The target is the flagellar export protein FliJ from Clostridiaceae.

Target sequence: MHGFKFRYENLLEVKQKYEDVKKGKLNQAQSKLESEKIYLTNLEMDQTNCHLHVASKMEMGVNVGHLKSYHTYLAGLKKTIDNQMVKIEKCNNEIITCRNELIQASKEKKTFEKLKEKAKETFYEEQKKEEANFIDQLVTFKNFSSN

Starting binder: MNQEEQAEELLSKMTKAIDRLRKEEPTDETEELAEFLLALLKNYADDVKDPEVKKRVKKLIRAIERVKKKIKKKIRRRKRR

Structure prediction before any mutation:
């Protein structure tokens, strides 16, 4: 008696590895999104601190010349923040793409998993049937030989 | 400092800055400072996510617009005389 061997085991292995690659890509995209969000938080903190600093200077009464550099800095920072928001939107779109690819890869793998389960059930049903037929032949032969 | 405390501190300082400009001698420099504060408040209003804080910032914008208008008017009167 020999154990069950699935005819398409190599292809199932390929589909499993393909799914794993898609899982990895999704994890990488999610990690990138987190990093970009942290950077945005830091930029927003810099913006808030600059607003507080300028407000303190104006409260104390400084001339306009001392304030012009803050205006330039805040304008640049606003552009950097806007660009970072665009990057985050692109990261969210990449995550959507990675999720859809993973779903497709999982469906393809599941098709072969179902084929393997059916083949396994059929194999053991046939094995059980062959064992029962062999026993019936032994009983028939024994009865014939005794007469 | 948490975000609510930072917003409250900023609004307090901006209010005091507006009050300072109300009391200062109306000069070309004072008018330029009022323009700068107005631009700063508008930029902050665009960045604020909390609707309640944004409403308060818009009130400050109106206050500094009135201050700027009064400074400009007083400068024109002084030049006529």
């Amino acid at each position: 008696m020999h154990g069950f061997k699935f005819r398409y085991e190599n292809l199932l292995e390929v589909k499993q590895k393909y799914e794993d690659v898609k899982k990895g890509k999704l994890n990488q995209a999610q990690s990138k999104l987190e990093s970009e969000k942290i950077y945005l938080t830091n930029l927003e903190m810099d913006q808030t601190n600059c607003h507080l600093h300028v407000a303190s200077k104006m409260e104390m009464g400084v001339n306009v010349g001392h304030l012009k550099s803050y205006h330039t800095y805040l304008a640049g920072l606003k552009k950097t923040i806007d660009n970072q928001m665009v990057k985050i939107e692109k990261c969210n779109n990449e995550i959507i793409t990675c999720r859809n690819e993973l779903i497709q890869a999982s469906k393809e793998k599941k098709t072969f998993e179902k084929l393997k389960e059916k083949a396994k059930e059929t194999f053991y049903e046939e094995q059980k049937k062959e064992e029962a037929n062999f026993i019936d032949q032994l009983v028939t032969f024994k009865n014939f030989s005794s007469n | 400092m948490n975000q609510e405390e930072q917003a409250e501190e900023l609004l307090s300082k901006m209010t005091k800055a507006i009050d300072r400009l109300r009391k200062e001698e109306p000069t070309d420099e004072t008018e330029e400072l009022a323009e700068f504060l107005l631009a700063l408040l508008k930029n902050y209003a665009d960045d604020v996510k909390d609707p309640e804080v944004k409403k308060r910032v818009k009130k400050l914008i109106r206050a500094i617009e009135r201050v700027k208008k009064k400074i400009k008017k007083k400068i024109r009167r002084r030049k006529r005389r």

All structures and shifts in binding described here are computed predictions, unconfirmed by measurement.

Could Q3K, K16R, L40H and Y44F weaken the interaction with the target? Binder Q3 has no steady contact, while K16, L40 and Y44 touch target E59, V54 and H51, respectively.

Result: Unlikely; they are predicted to strengthen it, and this variant becomes the running best. Binder H40 adds hydrogen bonds to target H51 and H71, while R16 and F44 keep the old partners. Pairing with these histidines may explain the gain, though no change is tested alone.

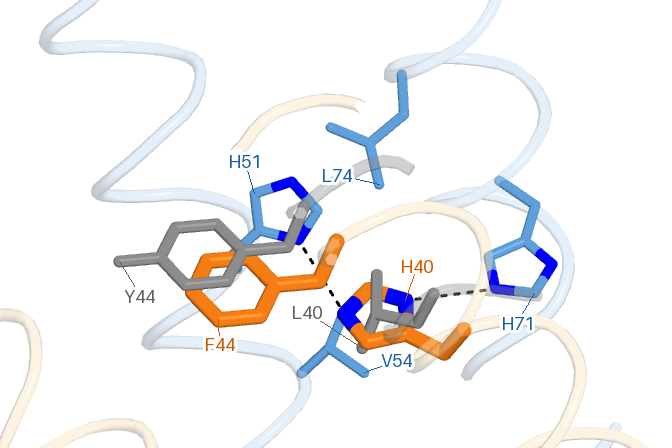
L40H and Y44F (old side chains gray, new orange) with target H51, V54 and H71 (blue). Each close-up shows one of several predicted models, with close polar atoms joined by dashes; the text counts only contacts that most of the models share.

How would you describe the impact of K13E, E29F, E32H and L33F on predicted binding? Binder K13 touches target A55, S56 and E59; E29 grazes target N63; E32 and L33 meet target V64.

Result: Strongly negative, most likely. The binder docks differently, with its E13 against target N10, L11 and V14. Placing an acid near target E59 may disfavor the original site.

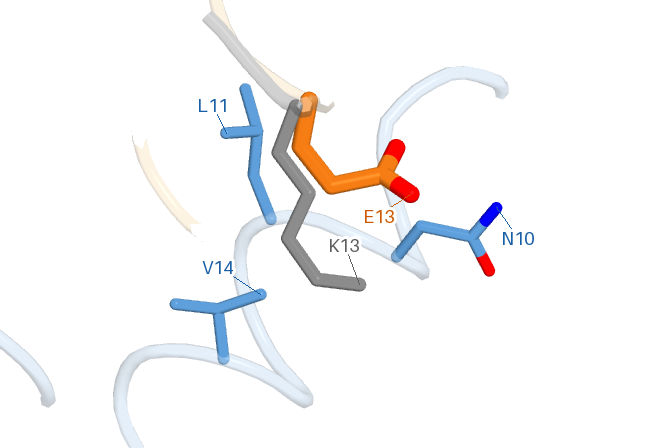
K13E with target N10, L11 and V14, the old binder overlaid on the new pose.

Is the R20Q, E32V variant predicted to bind less or more avidly than the running best? Binder R20 hydrogen-bonds to the target backbone at M60, and binder E32 rests against target V64.

Result: Far less avidly, the prediction says. Binder V32 still meets target V64, but Q20 only brushes the target, so the lost backbone bond is a plausible cause.

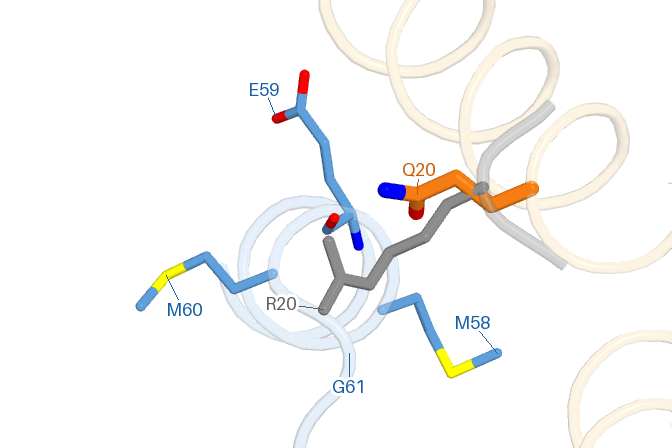
R20Q with target M58 through G61.

How would R20A, F36Y and L37V change the binder's engagement? Binder R20 holds the target backbone, F36 covers target V54, M58, L67 and H71, and binder L37 meets target M58.

Result: They are predicted to weaken it. Binder Y36 gains backbone hydrogen bonds at target L67 and K68, but these perhaps cannot compensate for alanine's failure to reach the target.

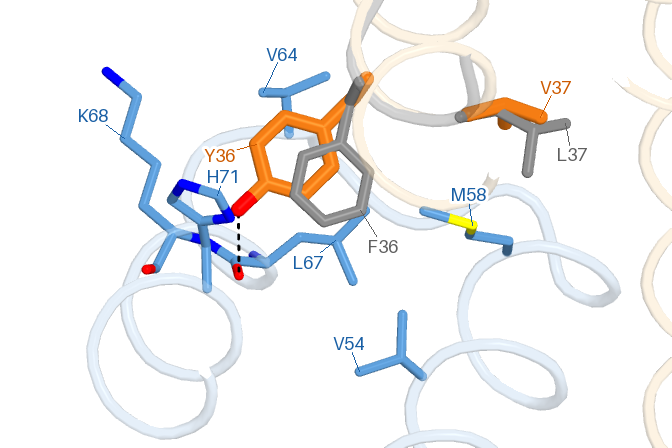
F36Y and L37V with target M58, L67, K68 and H71.

If the A17S, R20I, L37E, A39S variant were made, would it lose grip? Binder A17 and L37 touch target M58, R20 bonds to target M60, and A39 skims target H71.

Result: Yes, its grip is expected to loosen. Binder I20 makes no backbone bond, and H40 parts from target H71. Serine and glutamate are also probably poor neighbors for the target's greasy M58.

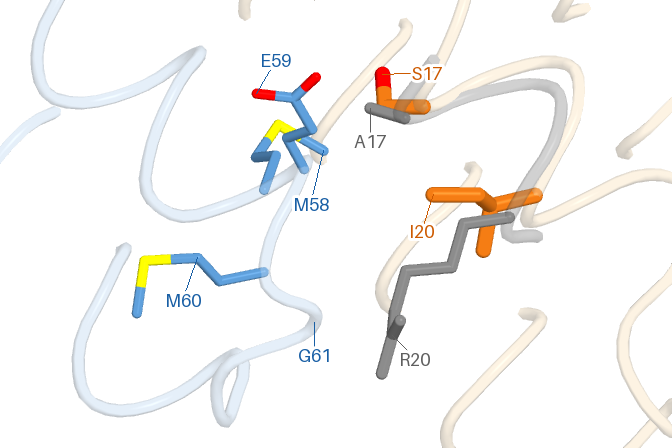
R20I and A17S with target M58 through G61.

Could L10H, R20K and K49Q weaken the interaction? Binder L10 lies against target H51 and L52, R20 bonds to target M60, and K49 pairs with target E44.

Result: Yes, they are expected to weaken it. Binder K20 still bonds to the backbone, but the salt bridge to target E44 disappears, as do binder H40's hydrogen bonds. Either loss could matter.

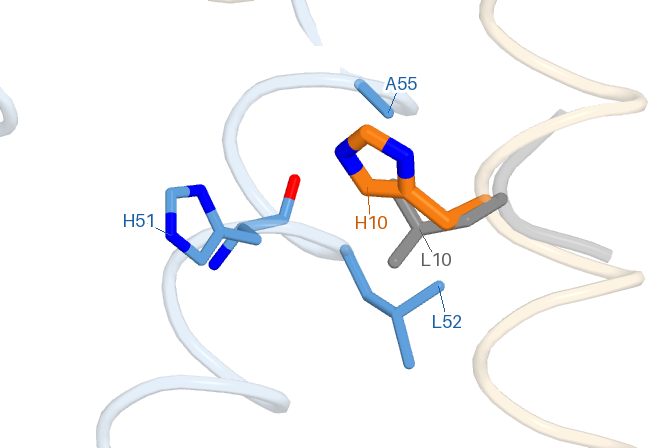
L10H with target H51, L52 and A55.

What impact would L10Q and H40L have on modelled binding? Binder L10 contacts target H51 and L52, while binder H40 hydrogen-bonds to target H51 and H71.

Result: Strongly negative, most likely. The binder cannot be placed reliably, so no new contacts explain this, although leucine's side chain cannot form histidine's hydrogen bonds.

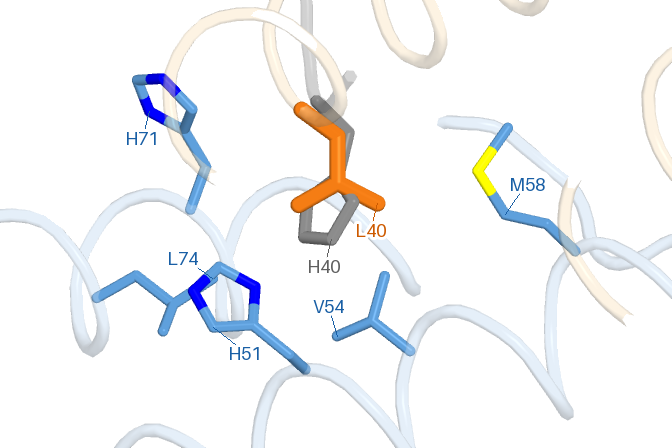
H40L with target H51, V54 and H71.

Is the M14F, H40N variant expected to bind less or more avidly? Binder M14 sits against target A55, and binder H40 spans target H51, V54 and H71.

Result: Less avidly, by prediction. Binder F14 keeps its partner, but N40 retains only the bond to target H51. Losing target H71 may be the cost.

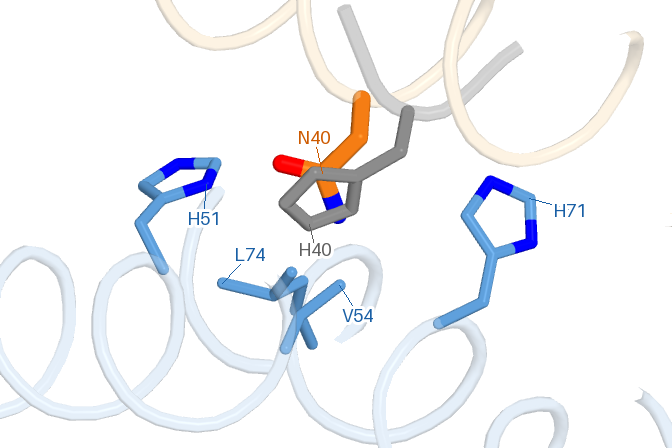
H40N with target H51, V54 and H71.

How would E9V, K13Y and A17M change engagement? Binder E9 touches target L52, K13 hydrogen-bonds to target S56, and A17 meets target M58.

Result: They weaken the computed engagement. The new side chains keep these neighbors, but binder Y13 lacks both the hydrogen bond and lysine's positive charge. That charge probably suits nearby target E59.

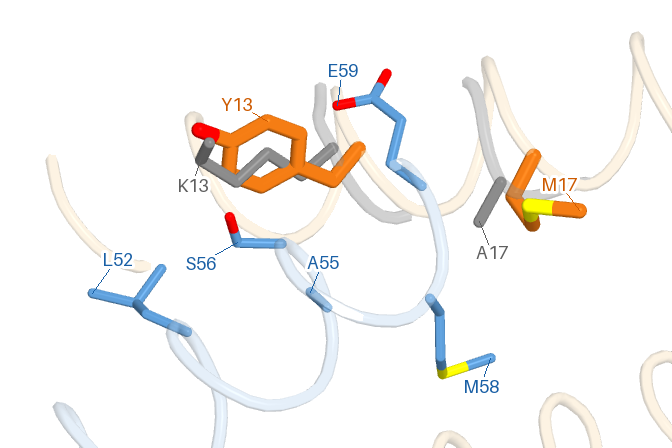
K13Y and A17M with target A55, S56, M58 and E59.

Would the R16F, R20D, E32D variant lose grip? Binder R16 forms a salt bridge with target E59, R20 bonds to target M60, and E32 touches target V64.

Result: Yes, a looser grip is expected. The salt bridge and backbone bond vanish, and binder D32 hardly reaches its partner. Removing positive charge around target E59 is a likely contributor.

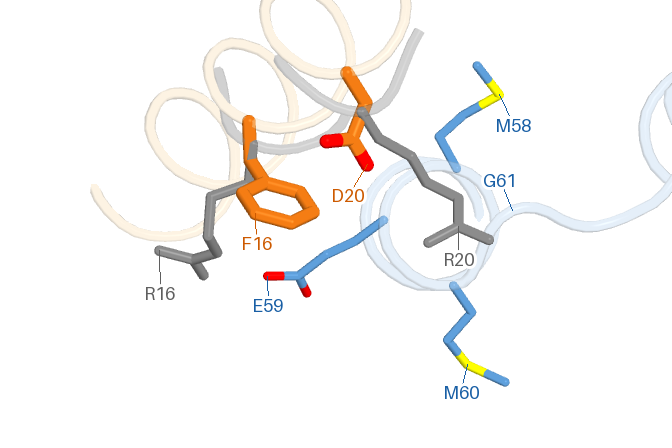
R20D and R16F with target M58 through G61.

Could R20K, F36T, N43S and D47E weaken the interaction? Binder R20 bonds to target M60, F36 covers the patch around target M58, N43 grazes target H51, and D47 hydrogen-bonds to target Q47 and H51.

Result: Yes, a weaker interaction is predicted. Binder E47 preserves its bonds, but K20 makes only glancing contact and T36 gives up target V54, M58 and H71. Threonine seems too small for this patch.

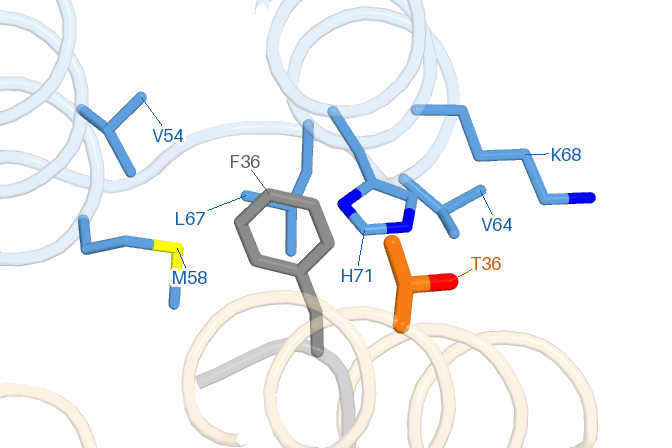
F36T with target V54, M58, L67 and H71.

How would you describe the predicted impact of R20W, F36M, L37V and H40Q? Binder R20 bonds to the target backbone, F36 and L37 share target M58, and H40 links target H51 and H71.

Result: Very negative, most likely. Binder Q40 keeps the histidine bonds, but W20 loses the backbone bond and M36 touches only target L67 and K68. Those losses are the likelier culprits.

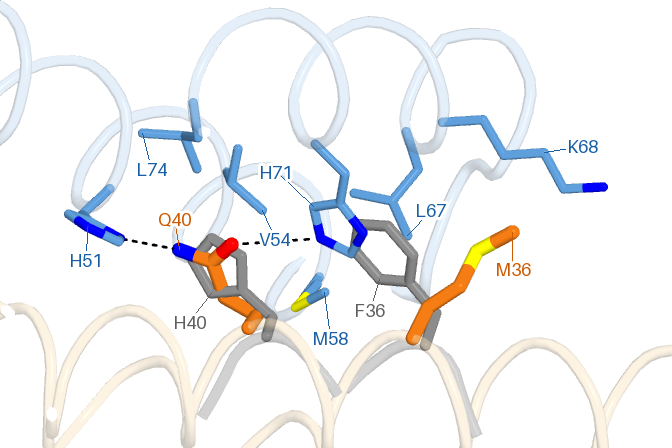
F36M and H40Q with target H51, M58, L67, K68 and H71.

Is the K13V, A17V, R20Q, A39Y variant predicted to bind less or more avidly? Binder K13 and R20 bond to target S56 and M60; binder A17 touches target M58, and A39 brushes target H71.

Result: Much less avidly, as modelled. Binder V13 retains only target A55, and Y39 replaces H40 in packing against target H71. Although binder Q20 bonds to target E59's backbone, the lost positive charges nearby may hurt.

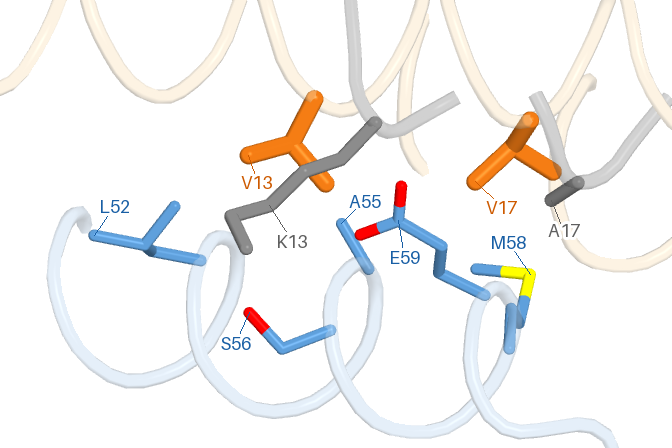
K13V and A17V with target A55, S56, M58 and E59.

How would A17L and H40Q change engagement? Binder A17 contacts target M58, and H40 bonds to target H51 and H71.

Result: Predicted engagement stays about the same, and the variant is not kept. Binder L17 also reaches target E59, while Q40 preserves the histidine bonds, suggesting that glutamine can stand in here.

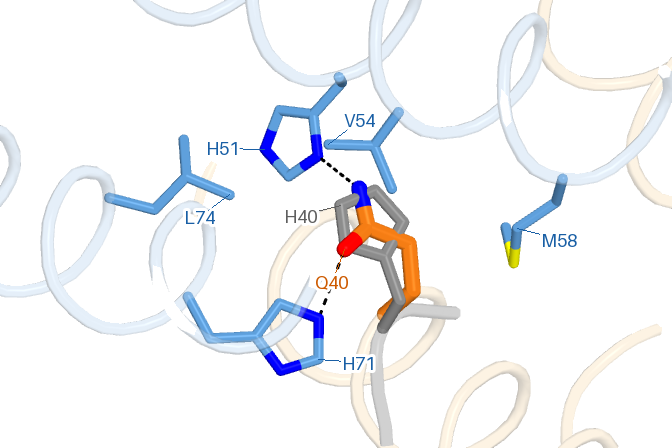
H40Q with target H51, V54 and H71.

If the Q6K, H40S variant were made, would it lose grip? Binder Q6 skims target T48 and L52, while binder H40 bridges target H51 and H71.

Result: No, its grip is expected to tighten, making it the running best. Binder K6 settles against target T48 and L52 and hydrogen-bonds to target N49. Binder S40 keeps only the bond to target H71, so a ring seems unnecessary there; the gain may come from lysine's added contacts.

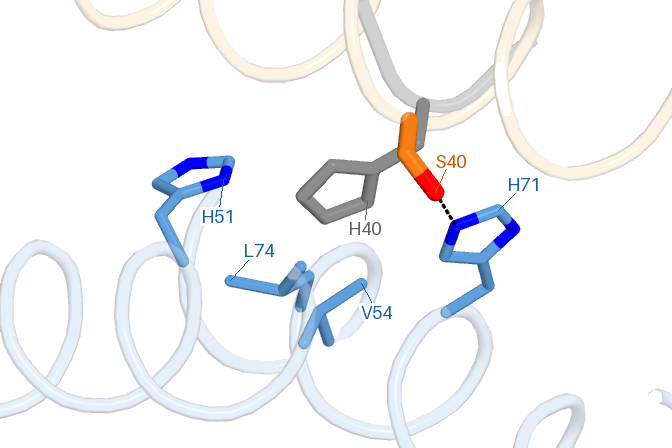
H40S with target H51, V54 and H71.

Could K6E and D47N weaken the interaction? Binder K6 engages target T48, N49 and L52, and binder D47 bonds to target Q47 and H51.

Result: Yes, they are predicted to weaken it greatly. No dependable binding arrangement emerges, leaving it unclear whether the reversed charge or the neutralized acid is responsible.

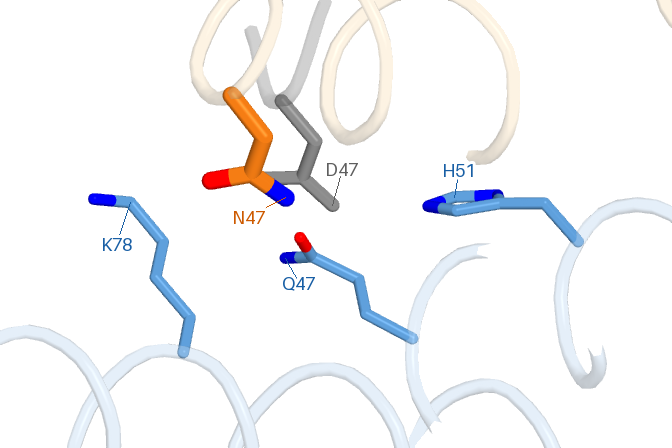
D47N with target Q47, H51 and K78.

What impact would E9L, A17L and P51K have on computed binding? Binder E9 touches target L52, A17 touches target M58, and P51 has no lasting contact.

Result: Positive, most likely, and this variant becomes the running best. Binder L9 meets target L52, while L17 and now M14 lie against target M58. Binder K51 has no steady partner. Better hydrophobic coverage may explain the gain, although A17L brought none when paired with H40Q.

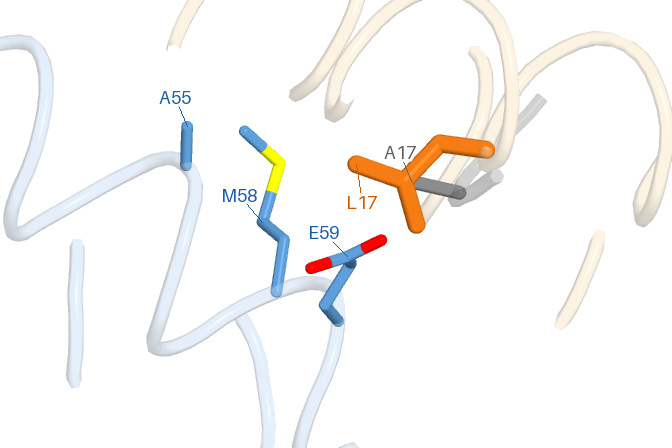
A17L with target A55, M58 and E59.

The best design overall carries Q3K, Q6K, E9L, K16R, A17L, L40S, Y44F and P51K, and is predicted to bind far better than the start.

Its sequence: MNKEEKAELLLSKMTRLIDRLRKEEPTDETEELAEFLLASLKNFADDVKDKEVKKRVKKLIRAIERVKKKIKKKIRRRKRR

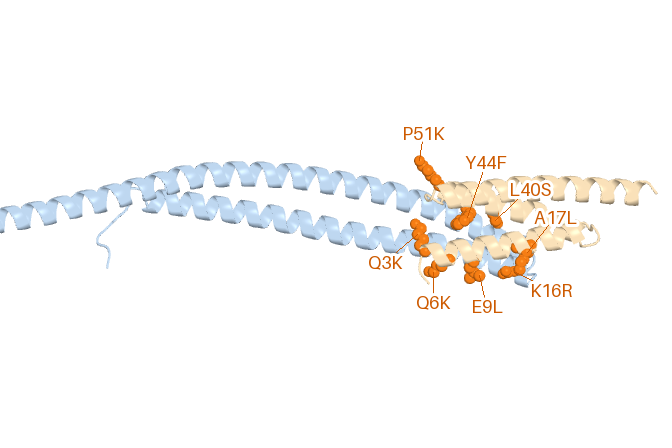
The final complex, with the target pale blue, the binder pale orange and side chains changed from the start as orange spheres.

What does this target want from a binder? The predictions favor a hydrophobic center across the binder's first two helices: L9 and L10 against target L52, and binder M14, L17, L33 and L37 around target M58. Binder F36 spreads an aromatic ring between target V54, L67 and H71, and binder F44 covers target H51.

Around that center, they favor positive side chains at binder 13, 16 and 20, near target E59, with R20 reaching the target backbone. Binder 40 suits a polar residue that hydrogen-bonds to target H71. Binder K6 bonds to target N49, binder D47 to target Q47, H51 and K78, and binder K49 pairs with target E44.

They disfavor replacing binder R20, shrinking F36, putting acids near target E59, or surrounding target M58 with polar groups. Because every variant combines changes, these preferences remain inferences.